# Reading a nanobody interface on ribonuclease VapC

The target is ribonuclease VapC from Prosthecobacter, or possibly one domain of it. The site is a mostly helical surface with adjoining loops, where aromatic and aliphatic side chains lie beside polar and acidic ones.

Target sequence: MVLADTNVWVDFLKGKNSDQRLGQMLWAGEIVTHWIVIGELAVGGLANRGQFLSDLRELERVEAATERESLVLIENRKLYGRGIRWNDVQLLASCLIHHVPLWTHDRRLHDAAMELGCAWQG

Starting nanobody (VHH): QVQLVEYGGGSVQAGGYLRLSCVASGSSISDYNLGWYRQAPGKERELVASIFIFGLTYYADSVKGRFTISRDNAKNTVYLQMNSLKPEDTAVYYCAAKVRGSRGPDYWGQGTQVTVSS

This is the structural model for those sequences.
Amino acid sequence: MVLADTNVWVDFLKGKNSDQRLGQMLWAGEIVTHWIVIGELAVGGLANRGQFLSDLRELERVEAATERESLVLIENRKLYGRGIRWNDVQLLASCLIHHVPLWTHDRRLHDAAMELGCAWQG
Amino acid sequence: QVQLVEYGGGSVQAGGYLRLSCVASGSSISDYNLGWYRQAPGKERELVASIFIFGLTYYADSVKGRFTISRDNAKNTVYLQMNSLKPEDTAVYYCAAKVRGSRGPDYWGQGTQVTVSS
Repeated sequence: MVLADTNVWVDFLKGKNSDQRLGQMLWAGEIVTHWIVIGELAVGGLANRGQFLSDLRELERVEAATERESLVLIENRKLYGRGIRWNDVQLLASCLIHHVPLWTHDRRLHDAAMELGCAWQG
Repeated sequence: QVQLVEYGGGSVQAGGYLRLSCVASGSSISDYNLGWYRQAPGKERELVASIFIFGLTYYADSVKGRFTISRDNAKNTVYLQMNSLKPEDTAVYYCAAKVRGSRGPDYWGQGTQVTVSS
């Protein structure tokens, strides 16, 4: 089970030169979602918006980390001042607590996930 | 349980088109994610296209832009429109249904032959 970050979904939805692994892994039931990822996609410009969001909500979710857990992670692992966004921290915290690898196309977030031991490397 | 039967296979020349249908019985397809697979002689069965319960679709790179999957829940049918067919599309095509959260297809059709000649 892998949590796909918003930018992985965006690349999949753009099509032609995107990594096709997301579609295959979705069909295989290997992708989980997160309310942060759902929200970030929902504010974007989506084709077939209602259909896409309805299917996204049907996927298994990683339980979100609390505000406290996320803030503790920032302090304990010194995730501040590195260009890592609050939403990114919530994904990292959720992945650590629930032992779910994080898949991201963002280099900074990937490096942080590697340091924390929750980066998906496939 | 759902039973799946494919229709619409046949022979066509390269550049042609076919429309496959998969008619379900026993259960409504509205509860299933649906897909089309194909298996060429001597090759493994591969996912060609899928459509999720609310309409999210996936296509293999080899067919993207040429094939379109759709579902009609009222007719309990899933379709594969195949345009600009190539000889390498020659295969037995199988309809598949997945229960939510399942790691692979739970139900399969018997398959329909598609042959594309040069």

All structures and binding effects here are computed predictions, and none has been measured. Residues are numbered sequentially along each chain, not by an antibody scheme. Each trial makes substitutions in the template, the best design so far, and is compared with it.

## CDR2 and its neighbours in CDR1 and CDR3

Binder Gly35 in CDR1 grazes target Trp27, while binder Phe52 in CDR2 packs against target Leu26, Trp27 and Asp55. How would you characterise the effect of G35W/F52M?

Predicted binding is severely impaired, and the pair is discarded. No reliable bound arrangement emerges. Tryptophan may not fit where glycine sat, or methionine may be a poor stand-in for a flat ring.

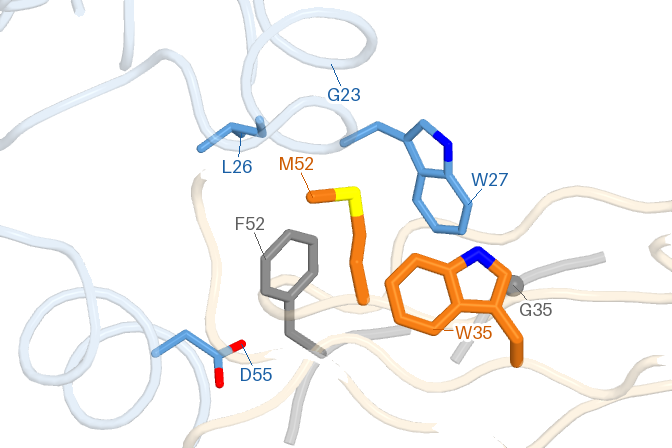
G35W/F52M near target Gly23, Leu26, Trp27 and Asp55, with old side chains gray, new ones orange and target residues blue. The close-ups each come from a single predicted structure, whose polar contacts are dashed; the text goes by what most predictions agree on, which may be fewer bonds.

In CDR2, binder Tyr58 rests on target Phe12, Gly23 and Gln24, and binder Tyr59 only brushes target Gln20. Is Y58N/Y59K likely to hurt the interaction?

Yes, it likely hurts it badly, so the template stands. The model cannot place this variant with confidence. Losing the broad ring at 58 is a plausible cause, though the change at 59 cannot be excluded.

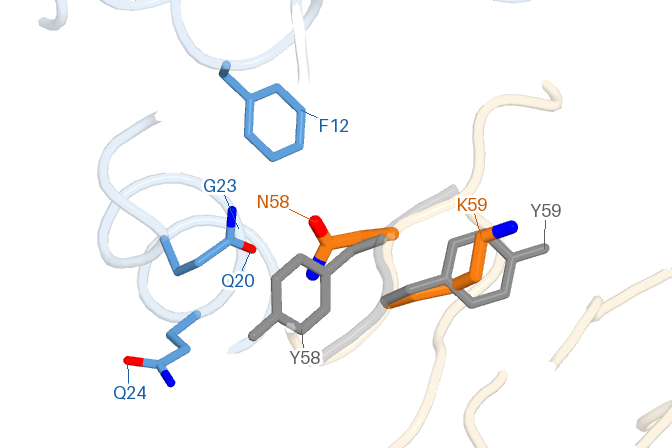
Y58N/Y59K laid onto the earlier pose, with target Phe12, Gln20, Gly23 and Gln24.

Binder Ile53 in CDR2 makes slight contact with target Asp55. Is I53T tolerated without loss of affinity?

Yes, and predicted affinity even improves, making this the template. Thr53 hydrogen-bonds to target Asp55. The pose shifts, and binder Phe54 trades its contact with target Ser54 and its backbone bond to Asp55 for contacts with target Phe12, Asn48 and Phe52. Threonine keeps a branched shape while adding a hydroxyl, which probably suits the nearby carboxylate.

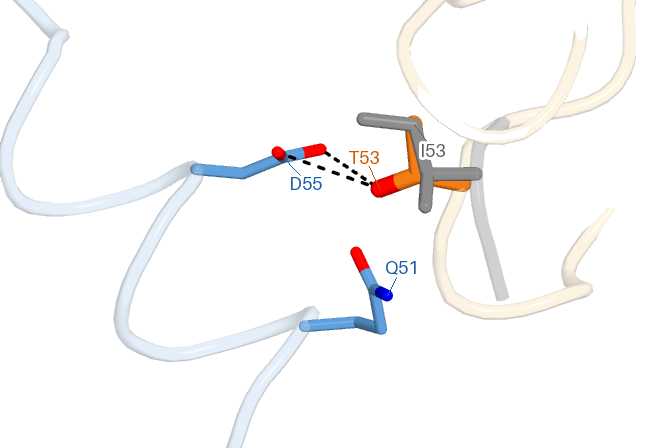
I53T with target Gln51 and Asp55, the old binder laid onto the new pose.

Binder Asn33 in CDR1 lies against target Trp27. How does N33R compare with the template?

It probably outperforms the template and replaces it. Arg33 forms a salt bridge with target Glu58. The pose moves again, and binder Thr53 now bonds to Glu58 and, through backbone, to target Asp55. A longer side chain able to engage this acidic patch may explain the gain.

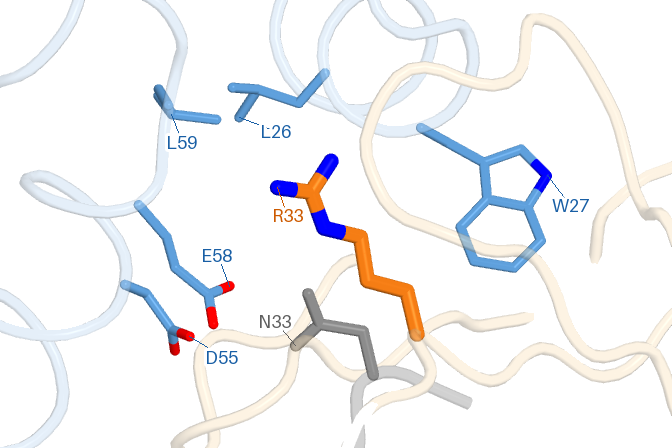
N33R with target Leu26, Trp27, Asp55, Glu58 and Leu59.

Binder Tyr58 now packs on target Phe12, Gln20, Gly23 and Gln24, hydrogen-bonding to both glutamines. Binder Arg103 in CDR3 skims target Trp27 and Ala28. Does Y58H/R103W weaken or strengthen the grip?

It is predicted to weaken it greatly and is dropped. No dependable pose is found. Both pairs that replace Tyr58 fare very poorly, suggesting that smaller polar side chains cannot cover its patch, although neither trial isolates that position.

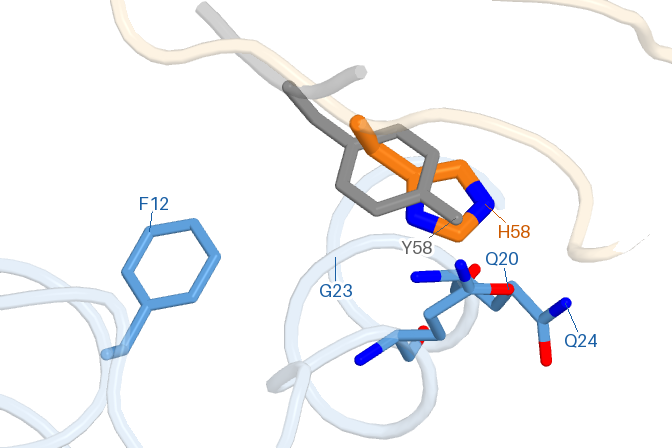
Y58H with target Phe12, Gln20, Gly23 and Gln24.

Binder Leu34 in CDR1 has only marginal contact with target Trp27, and binder Tyr59 has no persistent target contact. What is the verdict on L34K/Y59L: tighter, looser or the same?

Looser, by prediction, so the template stays. Neither new residue adds a contact. Binder Arg103 gains a salt bridge to target Glu30, but binder Arg33 loses its bridge and binder Phe52 leaves target Trp27. Position 34 usually points into a nanobody's core, where a charge could unsettle the loops.

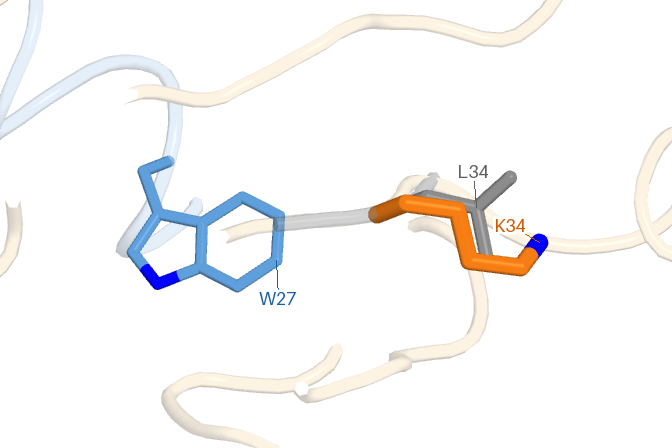
L34K with target Trp27.

Binder Thr53 has a backbone hydrogen bond to target Asp55 and both packs on and bonds to target Glu58. What does T53P do to binding?

Modelled binding is impaired, and Thr53 is kept. Pro53 hardly reaches Asp55, while binder Arg33 loses its salt bridge and binder Phe52 its packing on target Trp27. Proline has neither a hydroxyl nor a backbone NH, which probably matters in this pose.

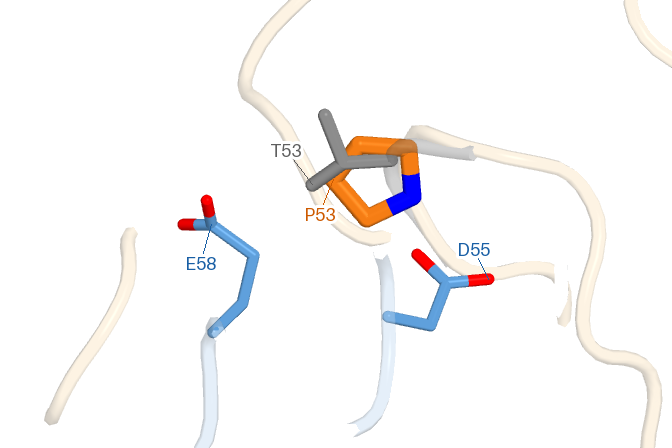
T53P with target Asp55 and Glu58.

Binder Ser102 in CDR3 sits at the fringe of target Trp27, Ala28 and Gly29. Would S102R harm the interaction?

Yes, it likely does, and the template is retained. Arg102 stays just as peripheral. Binder Arg103 pairs with target Glu30, while the bridge from binder Arg33 to target Glu58 disappears. The cost seems indirect, since the new residue's own contacts do not explain it.

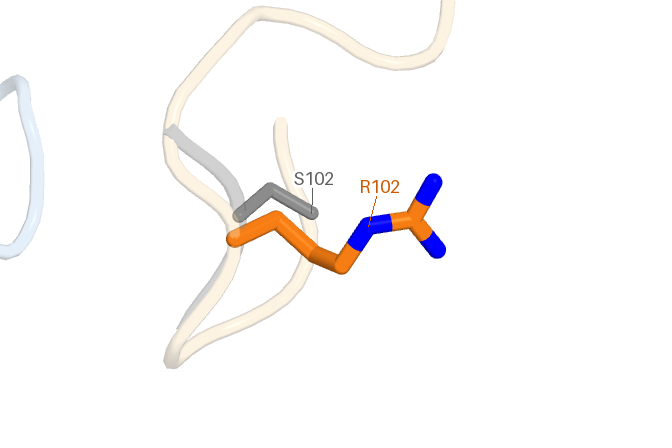
S102R, with no target residue close enough to be drawn.

## The aromatic patch around target Phe12 and Trp27

In CDR2, binder Ser50 packs on target Trp27. Binder Leu56 packs on target Phe52 and Asp55, with a backbone bond to the latter. Can S50A/L56N be made without losing affinity?

Yes, computed affinity actually rises, and both substitutions enter the template. Ala50 stays on Trp27, while Asn56 packs on target Phe12 and bonds to its backbone. In the shifted pose, binder Phe52 gains target Phe12 and Gly23, and binder Arg33 switches its bridge from target Glu58 to Asp55. The reseating may underlie the gain, but neither substitution can claim it alone.

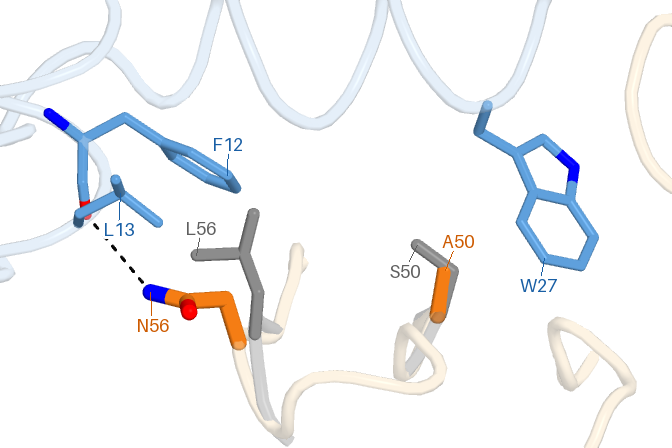
S50A/L56N with target Phe12, Leu13 and Trp27, the old binder laid onto the new pose.

Binder Arg33 packs on target Trp27 and bridges to target Asp55, while binder Ser102 grazes Trp27. How does R33Y/S102R measure up against the template?

It probably outperforms it, and the pair is carried forward. Tyr33 packs on target Leu26, Trp27 and Asp55 and hydrogen-bonds to Asp55. Binder Phe54 gains packing on Leu26, and binder Arg100 on Asp55. Arg102 remains marginal and was unfavourable alone in an earlier template. Tyrosine, with a ring for the hydrophobic surface and a hydroxyl for the acid, is thus the likelier contributor, though it is not tested separately.

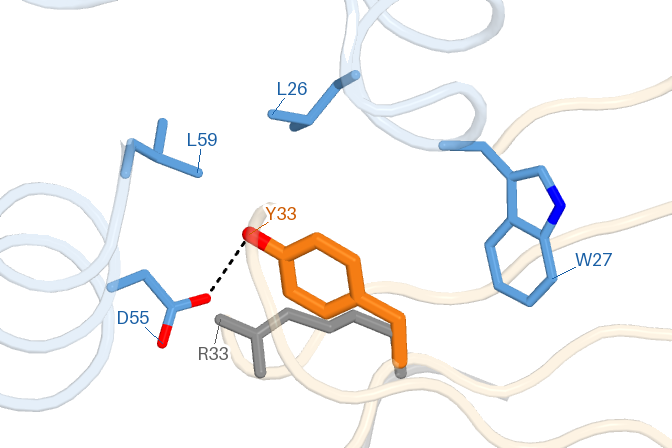
R33Y with target Leu26, Trp27, Asp55 and Leu59.

Binder Asn56 bonds to the backbone of target Phe12 and packs on Phe12 and Leu13. Does N56G loosen or firm up the grip?

Neither: the predicted grip is essentially unchanged, and Asn56 stays. Gly56 scarcely meets Phe12, and binder Arg100 loses a hydrogen bond to target Ser54. The asparagine's contacts appear dispensable, or glycine's flexibility may offset their loss.

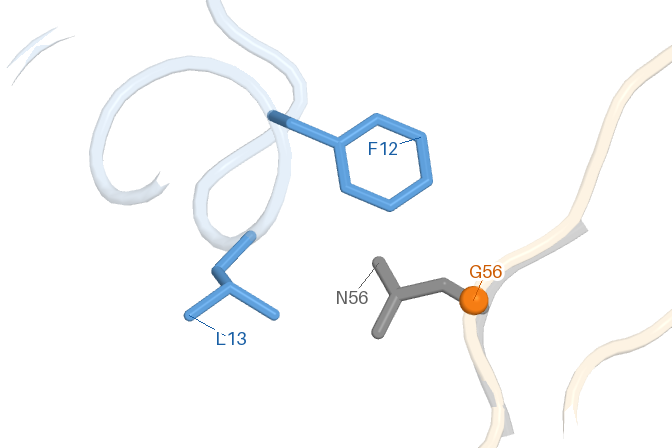
N56G with target Phe12 and Leu13.

Binder Leu34 still only brushes target Trp27. Is binding with L34M tighter, looser or the same?

About the same in the model, so leucine is retained. Met34 is equally remote from the target. One hydrophobic side chain replacing another fits the idea that this position mainly supports the fold.

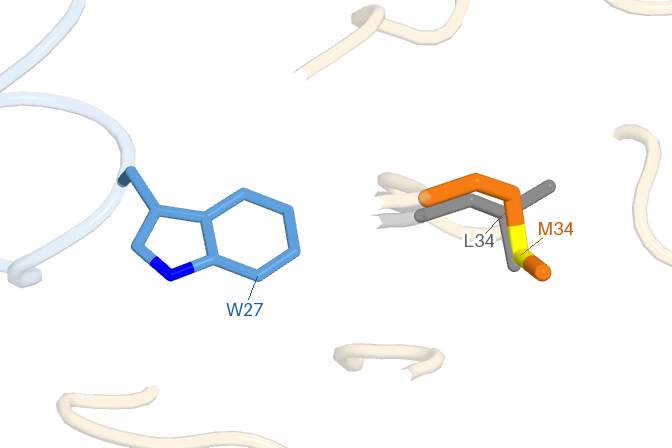
L34M with target Trp27.

Binder Phe52 now lies against target Phe12, Gly23, Leu26 and Trp27. How would you describe the outcome of F52N?

Predicted binding is sharply impaired, and the template holds. Asn52 keeps only faint contact with Phe12 and Leu26. Binder Phe54 also loses Leu26, and binder Asn56 loses its bond to Phe12 and its packing on target Leu13. A small amide probably cannot fill this hydrophobic hollow. The earlier pair containing F52M is consistent with a need for the ring.

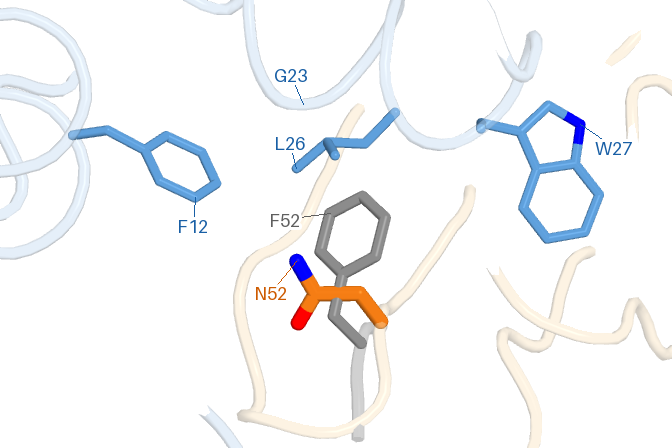
F52N with target Phe12, Gly23, Leu26 and Trp27.

## CDR3 and the polar rim

Binder Lys98 in CDR3 packs on target Trp27 and hydrogen-bonds to its backbone. Is K98M likely to damage the interaction?

No, the interaction probably stays the same, and Lys98 remains. Met98 keeps the packing without the bond, while binder Pro105 gains contact with Trp27 and binder Arg103 with target Gly29. The aliphatic stretch of lysine may matter more here than its charged tip.

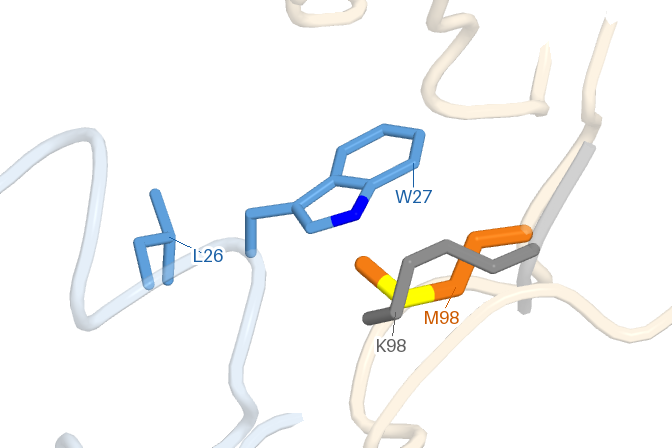
K98M with target Leu26 and Trp27.

Binder Ala50 packs on target Trp27. Binder Thr53 packs on target Gln51 and Asp55 and hydrogen-bonds to Asp55. Is A50S/T53P tolerated without loss of affinity?

No, affinity is expected to fall, and the pair is set aside. Ser50 still meets Trp27, but Pro53 retains only Gln51. Binder Phe54 loses target Leu26, and binder Arg100 its bond to target Ser54. Losing hold of Asp55 may contribute, as may restoring a hydroxyl beside the tryptophan.

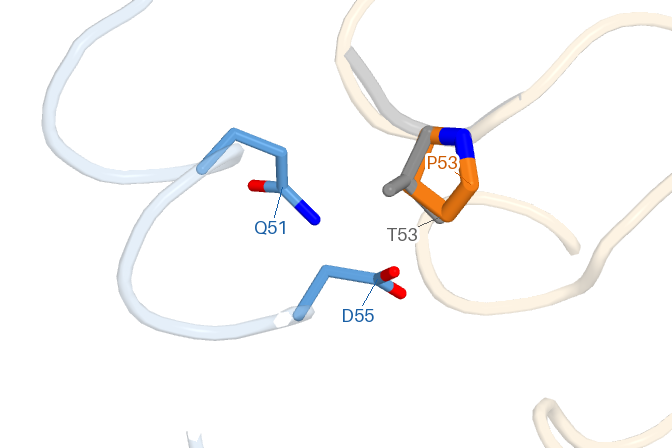
T53P with target Gln51 and Asp55.

Binder Ser30 in CDR1 is just within reach of target Gln51. How does S30Y fare against the template?

It probably matches the template and is not adopted. Tyr30 packs on Gln51 and hydrogen-bonds to it. Such contacts at an exposed edge may merely replace those with water.

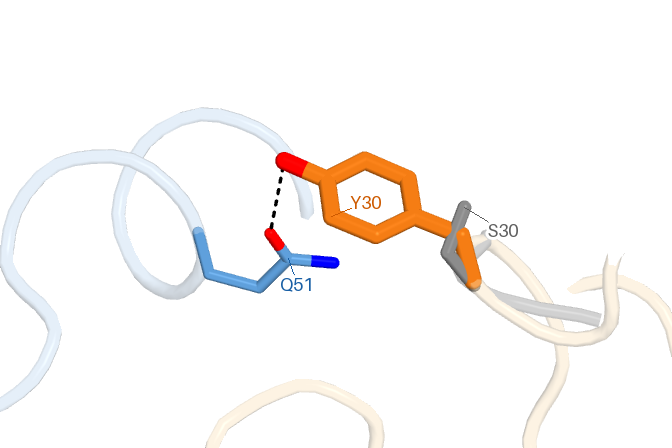
S30Y with target Gln51.

Binder Thr53 still packs on target Gln51 and Asp55 and bonds to Asp55, while binder Pro105 in CDR3 skims target Trp27. Does T53P/P105Y weaken or strengthen the grip?

Neither, according to the prediction, so the template is unchanged. Pro53 packs on both Gln51 and Asp55, and Tyr105 makes no lasting contact. Binder Tyr33 loses Asp55, and binder Lys98 its bond to Trp27. In exchange, binder Asp31 bonds to Gln51, binder Phe54 makes a backbone bond to Asp55, and binder Ala96 packs on Trp27. These gains may compensate, so proline's cost at 53 seems to depend on its surroundings.

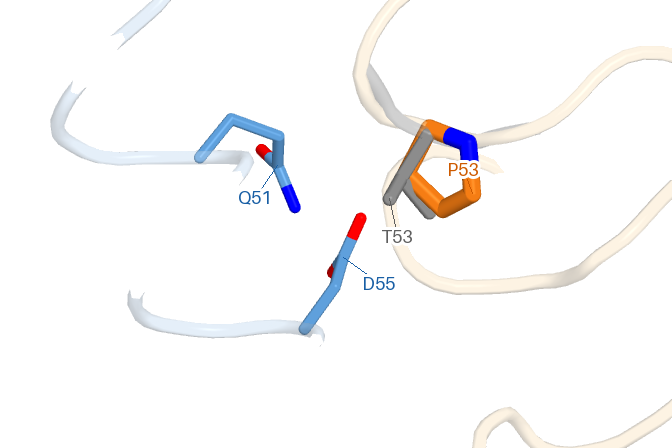
T53P with target Gln51 and Asp55.

## The whole interface

The best design overall is the template formed by R33Y/S102R, which differs from the start by N33Y/S50A/I53T/L56N/S102R. Its predicted binding is far better than the starting design's, and its interface is modelled with confidence.

Final design: QVQLVEYGGGSVQAGGYLRLSCVASGSSISDYYLGWYRQAPGKERELVAAIFTFGNTYYADSVKGRFTISRDNAKNTVYLQMNSLKPEDTAVYYCAAKVRGRRGPDYWGQGTQVTVSS

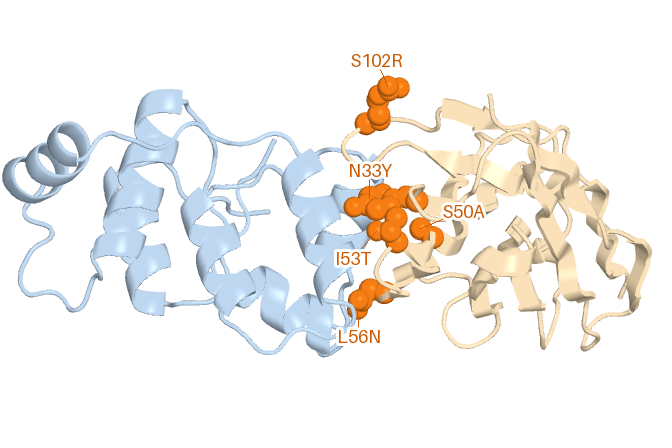
The final complex, with the target pale blue, the binder pale orange and side chains that differ from the start as orange spheres.

The predictions favour a binder that surrounds target Trp27, here with Tyr33, Ala50, Phe52, Lys98 and the framework residues Tyr37 and Leu47. Binder Phe52 and Phe54 cover the adjoining hydrophobic surface at target Phe12 and Leu26, while binder Tyr58 lies along target Gln20, Gly23 and Gln24. The case for an aromatic ring is clearest at 52 and rests on paired substitutions at 58. Positions 37, 47, 54 and 100 are never varied, so their roles are inferred from contacts alone.

On the acidic side, the predictions favour hydrogen-bond donors around target Asp55: binder Tyr33 and Thr53, with Arg100 supplying a salt bridge. Binder position 56 accepts asparagine or glycine, 98 lysine or methionine, and 34 leucine or methionine. Extra contacts from position 30 bring no predicted gain, and Arg102 has no demonstrated benefit of its own.

The predictions argue most directly against a small polar residue at binder position 52. They also suggest caution with proline at 53 and, on the evidence of pairs only, with replacing Tyr58, adding bulk at 35 or placing a charge at 34.